The starting design is an 85-residue minibinder that lays its first and third helices against a bacterial ferritin-like diiron domain-containing protein.

Target sequence: MAREQVVHQLNMALQNEYKSVFQYLQNSYMVKGIRRPSLVSWLRSQAQREMADAIKLADKIVALGGIPITTVPEITHFTKSTDILRESLRLEESTVHTYQECIEMAARQDDTSLRLLLEELLTEAEQDVEELRKMVDEE

Starting binder: GDSAADAAARAQARQYKQFLRLMAREFVKQFPPADEEGRREAQAVLEEFERQLRSVDLEDPEEAEDDQFDLFLEFFQEAQRARQR

Folding the sequences together gives this model.
């Protein structure tokens, strides 16, 4: 029962990571304007990191006896840099929220290994939010 | 000396490969091109990606990860082109 809830919540986090991977890659292909070269580089670097994070989550789900979800969420097409940055910020804020919930569940299960992994991932997502806020505020 | 650490790193690189294959297959399955020609192109792109992925040298795990992700970027770009037909 409680383990099933943890696996479910981790799969919600995994869905966020899948969304970020594909959304950032799509944005890097479609972005237009003077900021394109730097945004392409940033978006593709971020997608690579999100892929690595997804693997860590999937690995942990399997270790807990669960099955990692394979459904890829729908992505949206953006071309303006301002839309891309604001949506990226929204995605990372949602990821922060999801990891915070996962950490609370890990703490209730007294699973130190899971909690430490999630705290690492949360820190990365919080750093992304901070960076994105600076980029959005420049506008 | 670091034989156990080397084995773990190689296992991670193999896991990364398998995960990229899974994500590529799911993308093509869930977002197929609208017409038959596009669907055949997307399948061919996927098969070429999987072939290239099998040949990546896993000796240096960090280099292997970058190489495998670069192949995934190429796959994604080509798969998207097939969808736009």
């Amino acid at each position: 029962m409680a383990r099933e809830q943890v696996v479910h919540q981790l799969n919600m986090a995994l869905q966020n990571e899948y969304k970020s991977v594909f959304q950032y890659l799509q944005n890097s292909y479609m972005v237009k304007g003077i900021r394109r070269p730097s945004l392409v580089s940033w978006l593709r670097s971020q997608a690579q990191r999100e892929m690595a994070d997804a693997i860590k989550l999937a690995d942990k789900i399997v270790a807990l006896g669960g099955i990692p979800i394979t459904t890829v969420p729908e992505i949206t097409h953006f071309t303006k840099s301002t839309d891309i940055l604001r949506e990226s910020l929204r995605l990372e804020e949602s990821t922060v929220h999801t990891y915070q919930e996962c950490i609370e569940m890990a703490a209730r299960q007294d699973d130190t290994s899971l909690r430490l992994l999630l705290e690492e991932l949360l820190t990365e997502a919080e750093q992304d939010v901070e960076e994105l806020r600076k980029m959005v505020d420049e506008e | 000396g670091d034989s156990a650490a080397d084995a773990a790193a190689r296992a991670q690189a193999r896991q990364y490969k398998q995960f990229l294959r899974l994500m590529a297959r799911e993308f093509v399955k869930q977002f197929p091109p609208a017409d038959e020609e596009g669907r055949r192109e997307a399948q061919a792109v996927l098969e070429e990606f999987e072939r290239q992925l099998r040949s990546v040298d896993l000796e240096d795990p960090e280099e292997a990860e970058d190489d495998q992700f670069d192949l995934f970027l190429e796959f994604f770009q080509e798969a998207q082109r097939a969808r736009q037909r």

On binder helix 1, Y16, F19, L20, M23 and F27 cover a greasy patch around target Y18, F22, M51 and I55, while Q30 and neighbouring F31 meet the target loop at T70 to V72. Helix 3 sets F69, F72, L73 and F76 against the surface around target L25 and Q48. All structures and binding effects here are computed predictions, with no experiment behind them. Each step makes replacements in the parent sequence, the best binder so far.

What follows from Y to V at position 16, L to I at position 20 and F to M at position 76?

Result: The set is predicted to be very harmful, and the binder cannot be placed reliably. Y16 and L20 originally cover target M51, and F76 rests on target F22, L25 and Q26. Losing two rings may leave these surfaces poorly filled, but no single replacement can be blamed.

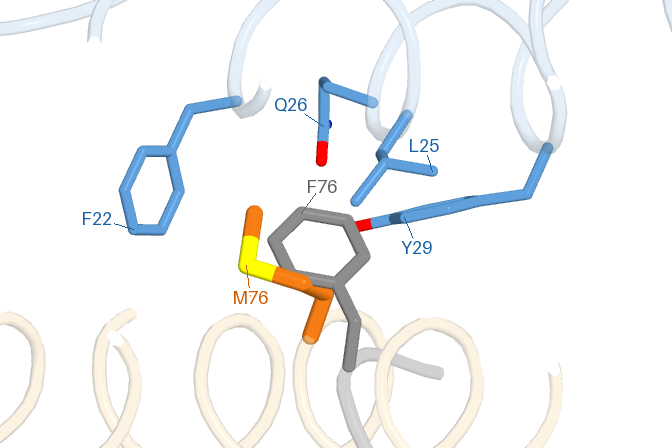
F to M at position 76 beside target F22, L25, Q26 and Y29, with the old side chain gray, the new one orange and target residues blue. Here and below, any dashes link polar atoms that lie close in one sampled model; the description keeps to bonds found in a majority of the models.

How does Q to F at position 30 fare?

Result: It is predicted to be very harmful, leaving no dependable pose. Q30 hydrogen-bonds to the backbone of target T70 and V72. Exposed loop backbone probably needs a polar partner, which phenylalanine cannot supply.

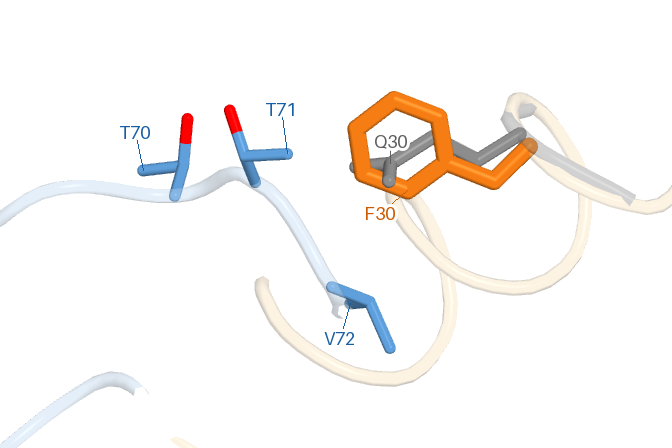
Q to F at position 30, overlaid on the earlier pose, beside target T70, T71 and V72.

What about M to F at position 23, Q to Y at position 77 and R to L at position 81?

Result: Together they are predicted to be harmful. F23 keeps methionine's partners and adds target V72, Y77 stays against target Y29, and L81 loses arginine's faint touch there. Binder Q15 also leaves target I55. These contacts do not clearly explain the decline.

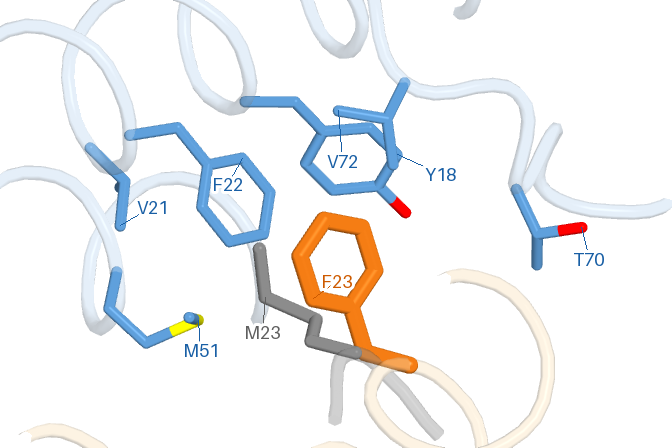
M to F at position 23 among target Y18, F22, M51 and V72.

What does F to M at position 31 do?

Result: This replacement is predicted to be harmful. F31, in a binder loop, leans on target V72, whereas methionine finds no lasting contact, perhaps because a flexible chain settles less readily than a flat ring.

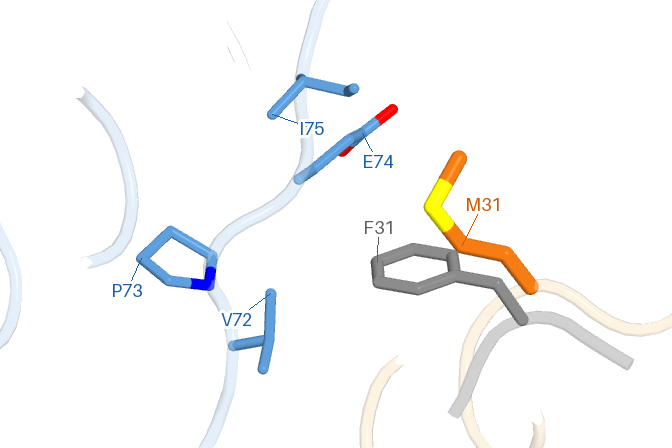
F to M at position 31 near target V72, P73, E74 and I75.

And L to M at position 73?

Result: It is predicted to be helpful, and M73 enters the parent sequence. This helix 3 residue keeps leucine's contacts with target L25 and R44 and adds a hydrogen bond from its backbone to target Y29. The unbranched side chain may let the helix seat more comfortably.

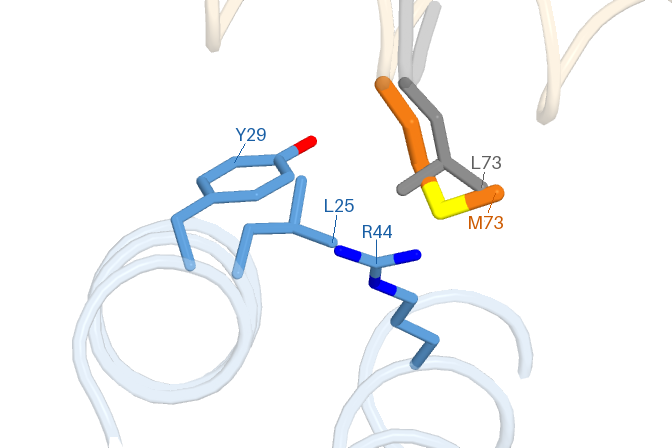
L to M at position 73 beside target L25, Y29 and R44.

What comes of M to L at position 23, E to L at position 26 and Q to N at position 30?

Result: The step is predicted to be harmless but no better, so the parent sequence stays. L23 keeps the same partners, L26 adds target Y18, and N30 preserves both hydrogen bonds to the target loop, suggesting that a shorter amide can serve. Elsewhere, gains accompany losses: binder K29 bonds to target T70, while binder D66 releases target Q48.

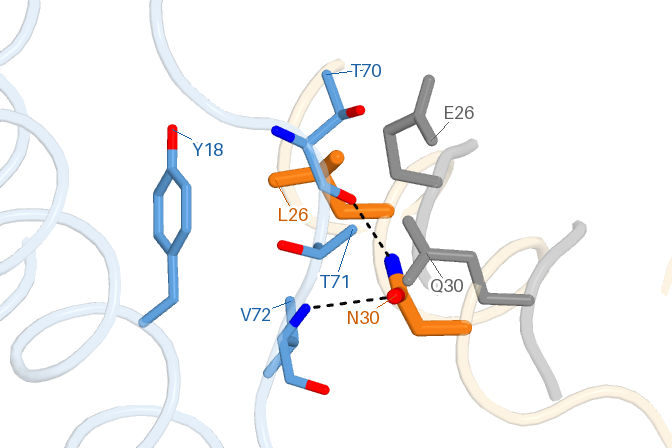
Q to N at position 30 and E to L at position 26 with target Y18, T70, T71 and V72.

How do F to N at position 19, F to W at position 76 and Q to N at position 84 fare?

Result: They are predicted to be very harmful, and the pose becomes uncertain. F19 normally nestles among target Y18, M51, A54, I55 and A58, a poor setting for a small polar group. Tryptophan may also crowd the site of F76. Q84 only grazes the target, so seems a less likely cause.

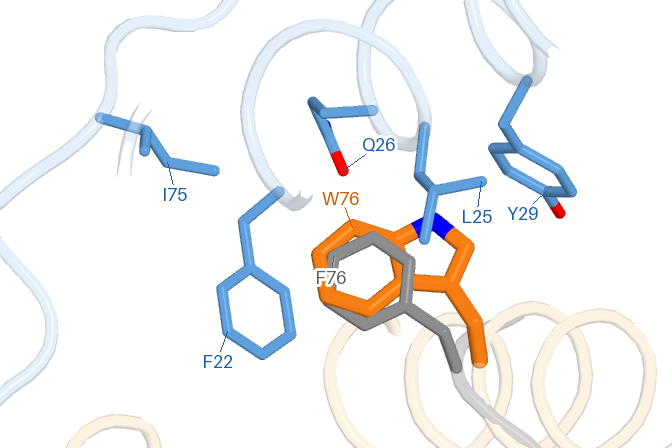
F to W at position 76 beside target F22, L25, Q26 and Y29.

What happens with Q to K at position 15, Y to F at position 16, F to H at position 31 and Q to A at position 77?

Result: The combination is predicted to be helpful, and all four carry forward. K15 turns a hydrogen bond with target D59 into a salt bridge. H31 keeps a ring against target V72 and E74 while adding a hydrogen bond to the V72 backbone. F16 and A77 retain their predecessors' partners. The new polar interactions are plausible contributors, though neither is tested alone.

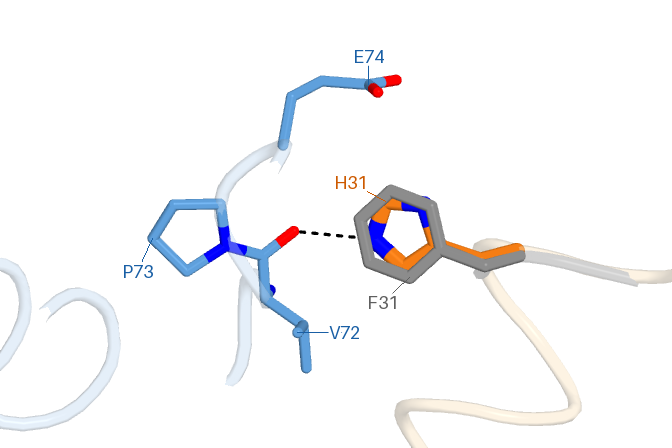
F to H at position 31 beside target V72, P73 and E74.

What of E to L at position 26, F to L at position 69, F to Y at position 76 and Q to H at position 80?

Result: This set is predicted to be very harmful, with no trustworthy placement. F69 spans target L25, R44, A47, Q48 and M51, a spread leucine may not cover, and Y76 brings a hydroxyl to a largely nonpolar site. The individual effects cannot be separated.

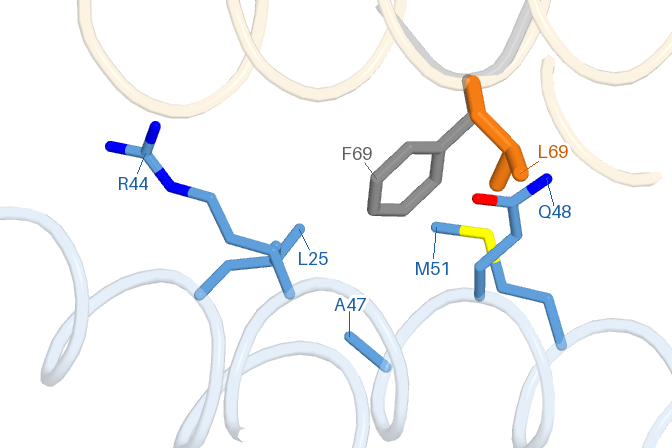
F to L at position 69, overlaid on the earlier pose, with target L25, R44, A47, Q48 and M51.

How does Q to L at position 80 turn out?

Result: It is predicted to be harmless, without a gain, and is not kept. A hydrogen bond to target Q26 gives way to packing against target Q26 and Y29, apparently an even trade.

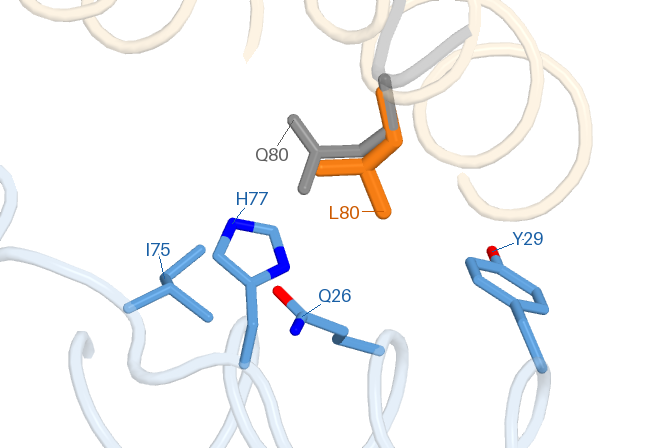
Q to L at position 80 near target Q26 and Y29.

And E to L at position 65?

Result: This too is predicted to be harmless, leaving the parent sequence unchanged. Either side chain merely brushes target Q48, so little seems to be at stake.

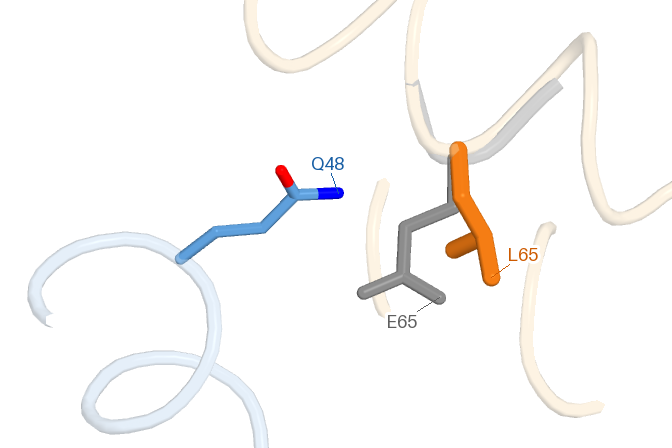
E to L at position 65 near target Q48.

What follows from F to W at position 19, M to L at position 23, E to H at position 26 and A to N at position 77?

Result: The group is predicted to be very harmful, and no convincing pose emerges. L23 is tolerated in an earlier combination, so suspicion falls more on tryptophan overfilling the site between target Y18 and I55. Disturbed contacts with target T70 and Y29, from binder positions 26 and 77, could also contribute.

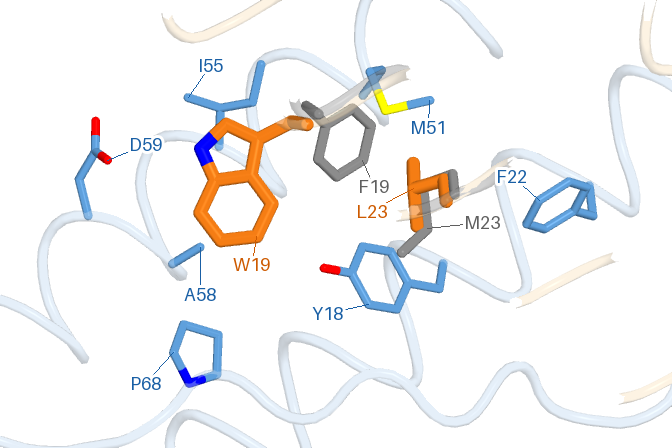
F to W at position 19 and M to L at position 23 among target Y18, F22, M51 and I55.

What does F to W at position 69 do?

Result: The replacement is predicted to be harmless, with no advantage, and F69 stays. Tryptophan holds target L25, A47, Q48 and M51 while losing R44, so this site appears to have room for a larger ring.

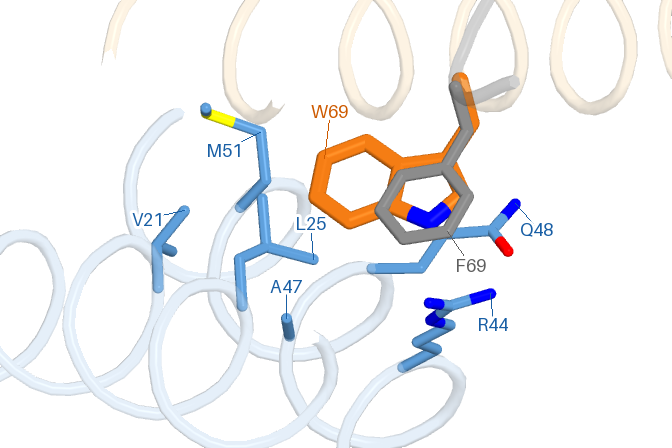
F to W at position 69 beside target L25, R44, A47, Q48 and M51.

What about K to I at position 15, F to Y at position 19 and E to D at position 65?

Result: These are predicted to be very harmful, leaving the binder's position unresolved. Isoleucine cannot form the salt bridge to target D59, and tyrosine may bury a hydroxyl near target A54 and I55. Either seems likelier to matter than peripheral D65.

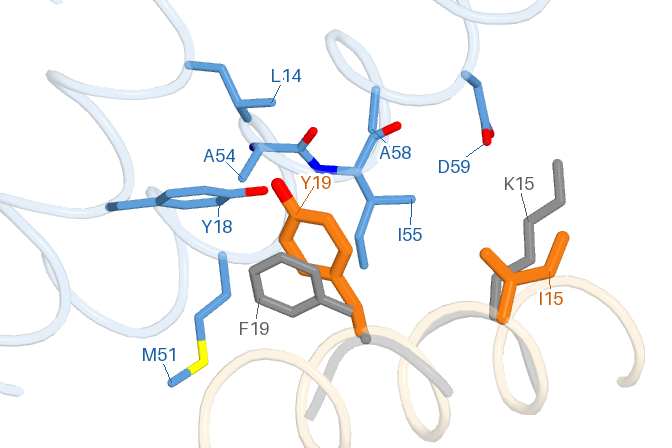
F to Y at position 19 and K to I at position 15, overlaid on the earlier pose, with target Y18, A54, I55 and D59.

What comes of E to L at position 26, E to I at position 65 and A to I at position 82?

Result: The trio is predicted to be helpful and joins the parent sequence. L26 keeps target T70 and reaches nonpolar V72, while I65 scarcely meets target Q48 and I82 has no stable target partner. Better packing on the loop is a reasonable guess, but the credit belongs to the set.

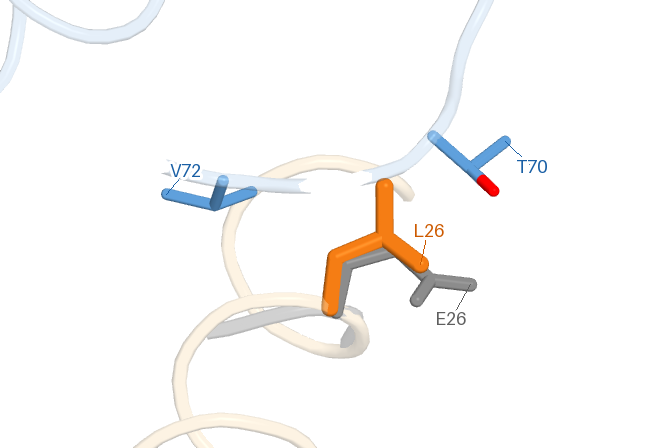
E to L at position 26 beside target T70 and V72.

How does Q to Y at position 30 fare?

Result: It is predicted to be very harmful. Tyrosine still touches target T71 and V72, but both backbone hydrogen bonds vanish, and binder H31 loses its bonds to target V72 and E74. As with phenylalanine, a bulky ring seems unable to stand in for the amide.

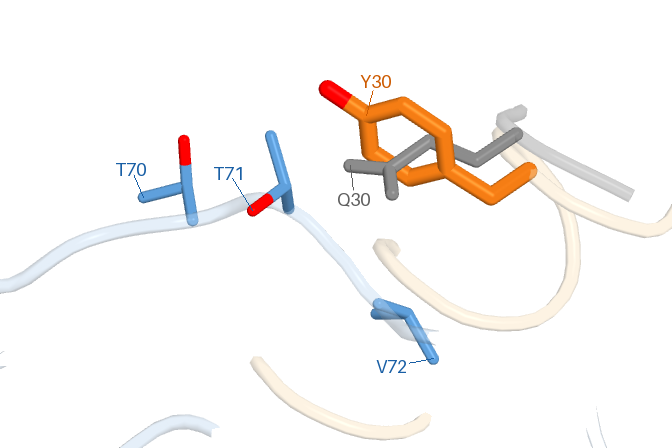
Q to Y at position 30 beside target T70, T71 and V72.

And H to L at position 31?

Result: This replacement is predicted to be very harmful. Histidine lies against target V72 and E74 and hydrogen-bonds to both, whereas leucine only skims V72. Taken with phenylalanine and methionine, this suggests that the site favors a flat ring, ideally a polar one.

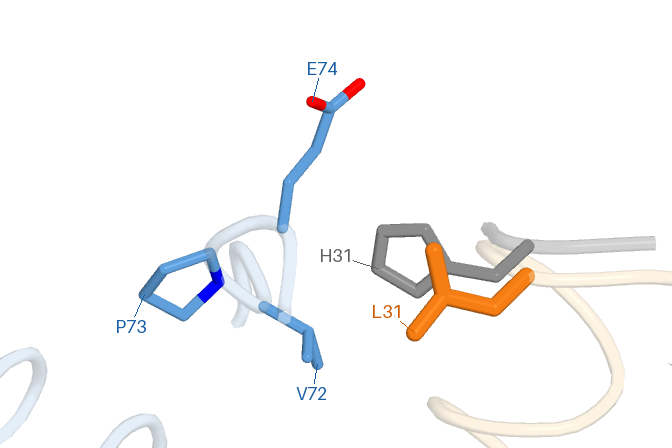
H to L at position 31 near target V72, P73 and E74.

The best design carries K15, F16, L26, H31, I65, M73, A77 and I82. It is predicted to be far better than the start, with a confidently modelled interface.

Final binder: GDSAADAAARAQARKFKQFLRLMARLFVKQHPPADEEGRREAQAVLEEFERQLRSVDLEDPEEAIDDQFDLFMEFFAEAQRIRQR

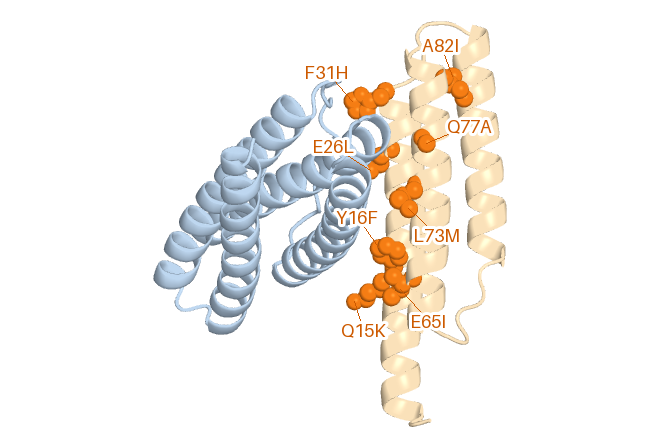
The final complex, with the target pale blue, the binder pale orange and side chains that differ from the start as orange spheres.

What, then, does this target want? The predictions favor a hydrophobic core, with binder F16, F19, L20, M23 and F27 over target Y18, F22, M51 and I55, and binder F69, F72, M73 and F76 around target L25. Position 69 accepts a larger ring, and position 73 prefers methionine to leucine. At the edges, they favor an amide at binder position 30 and histidine at 31 to bond with the target loop. Lysine at 15 facing target D59 and leucine at 26 are supported only in combinations. The predictions argue against aromatic rings at 30 and aliphatic chains at 31. They also suggest keeping F19 and F76, since every set that alters either fares much worse, although neither is replaced alone.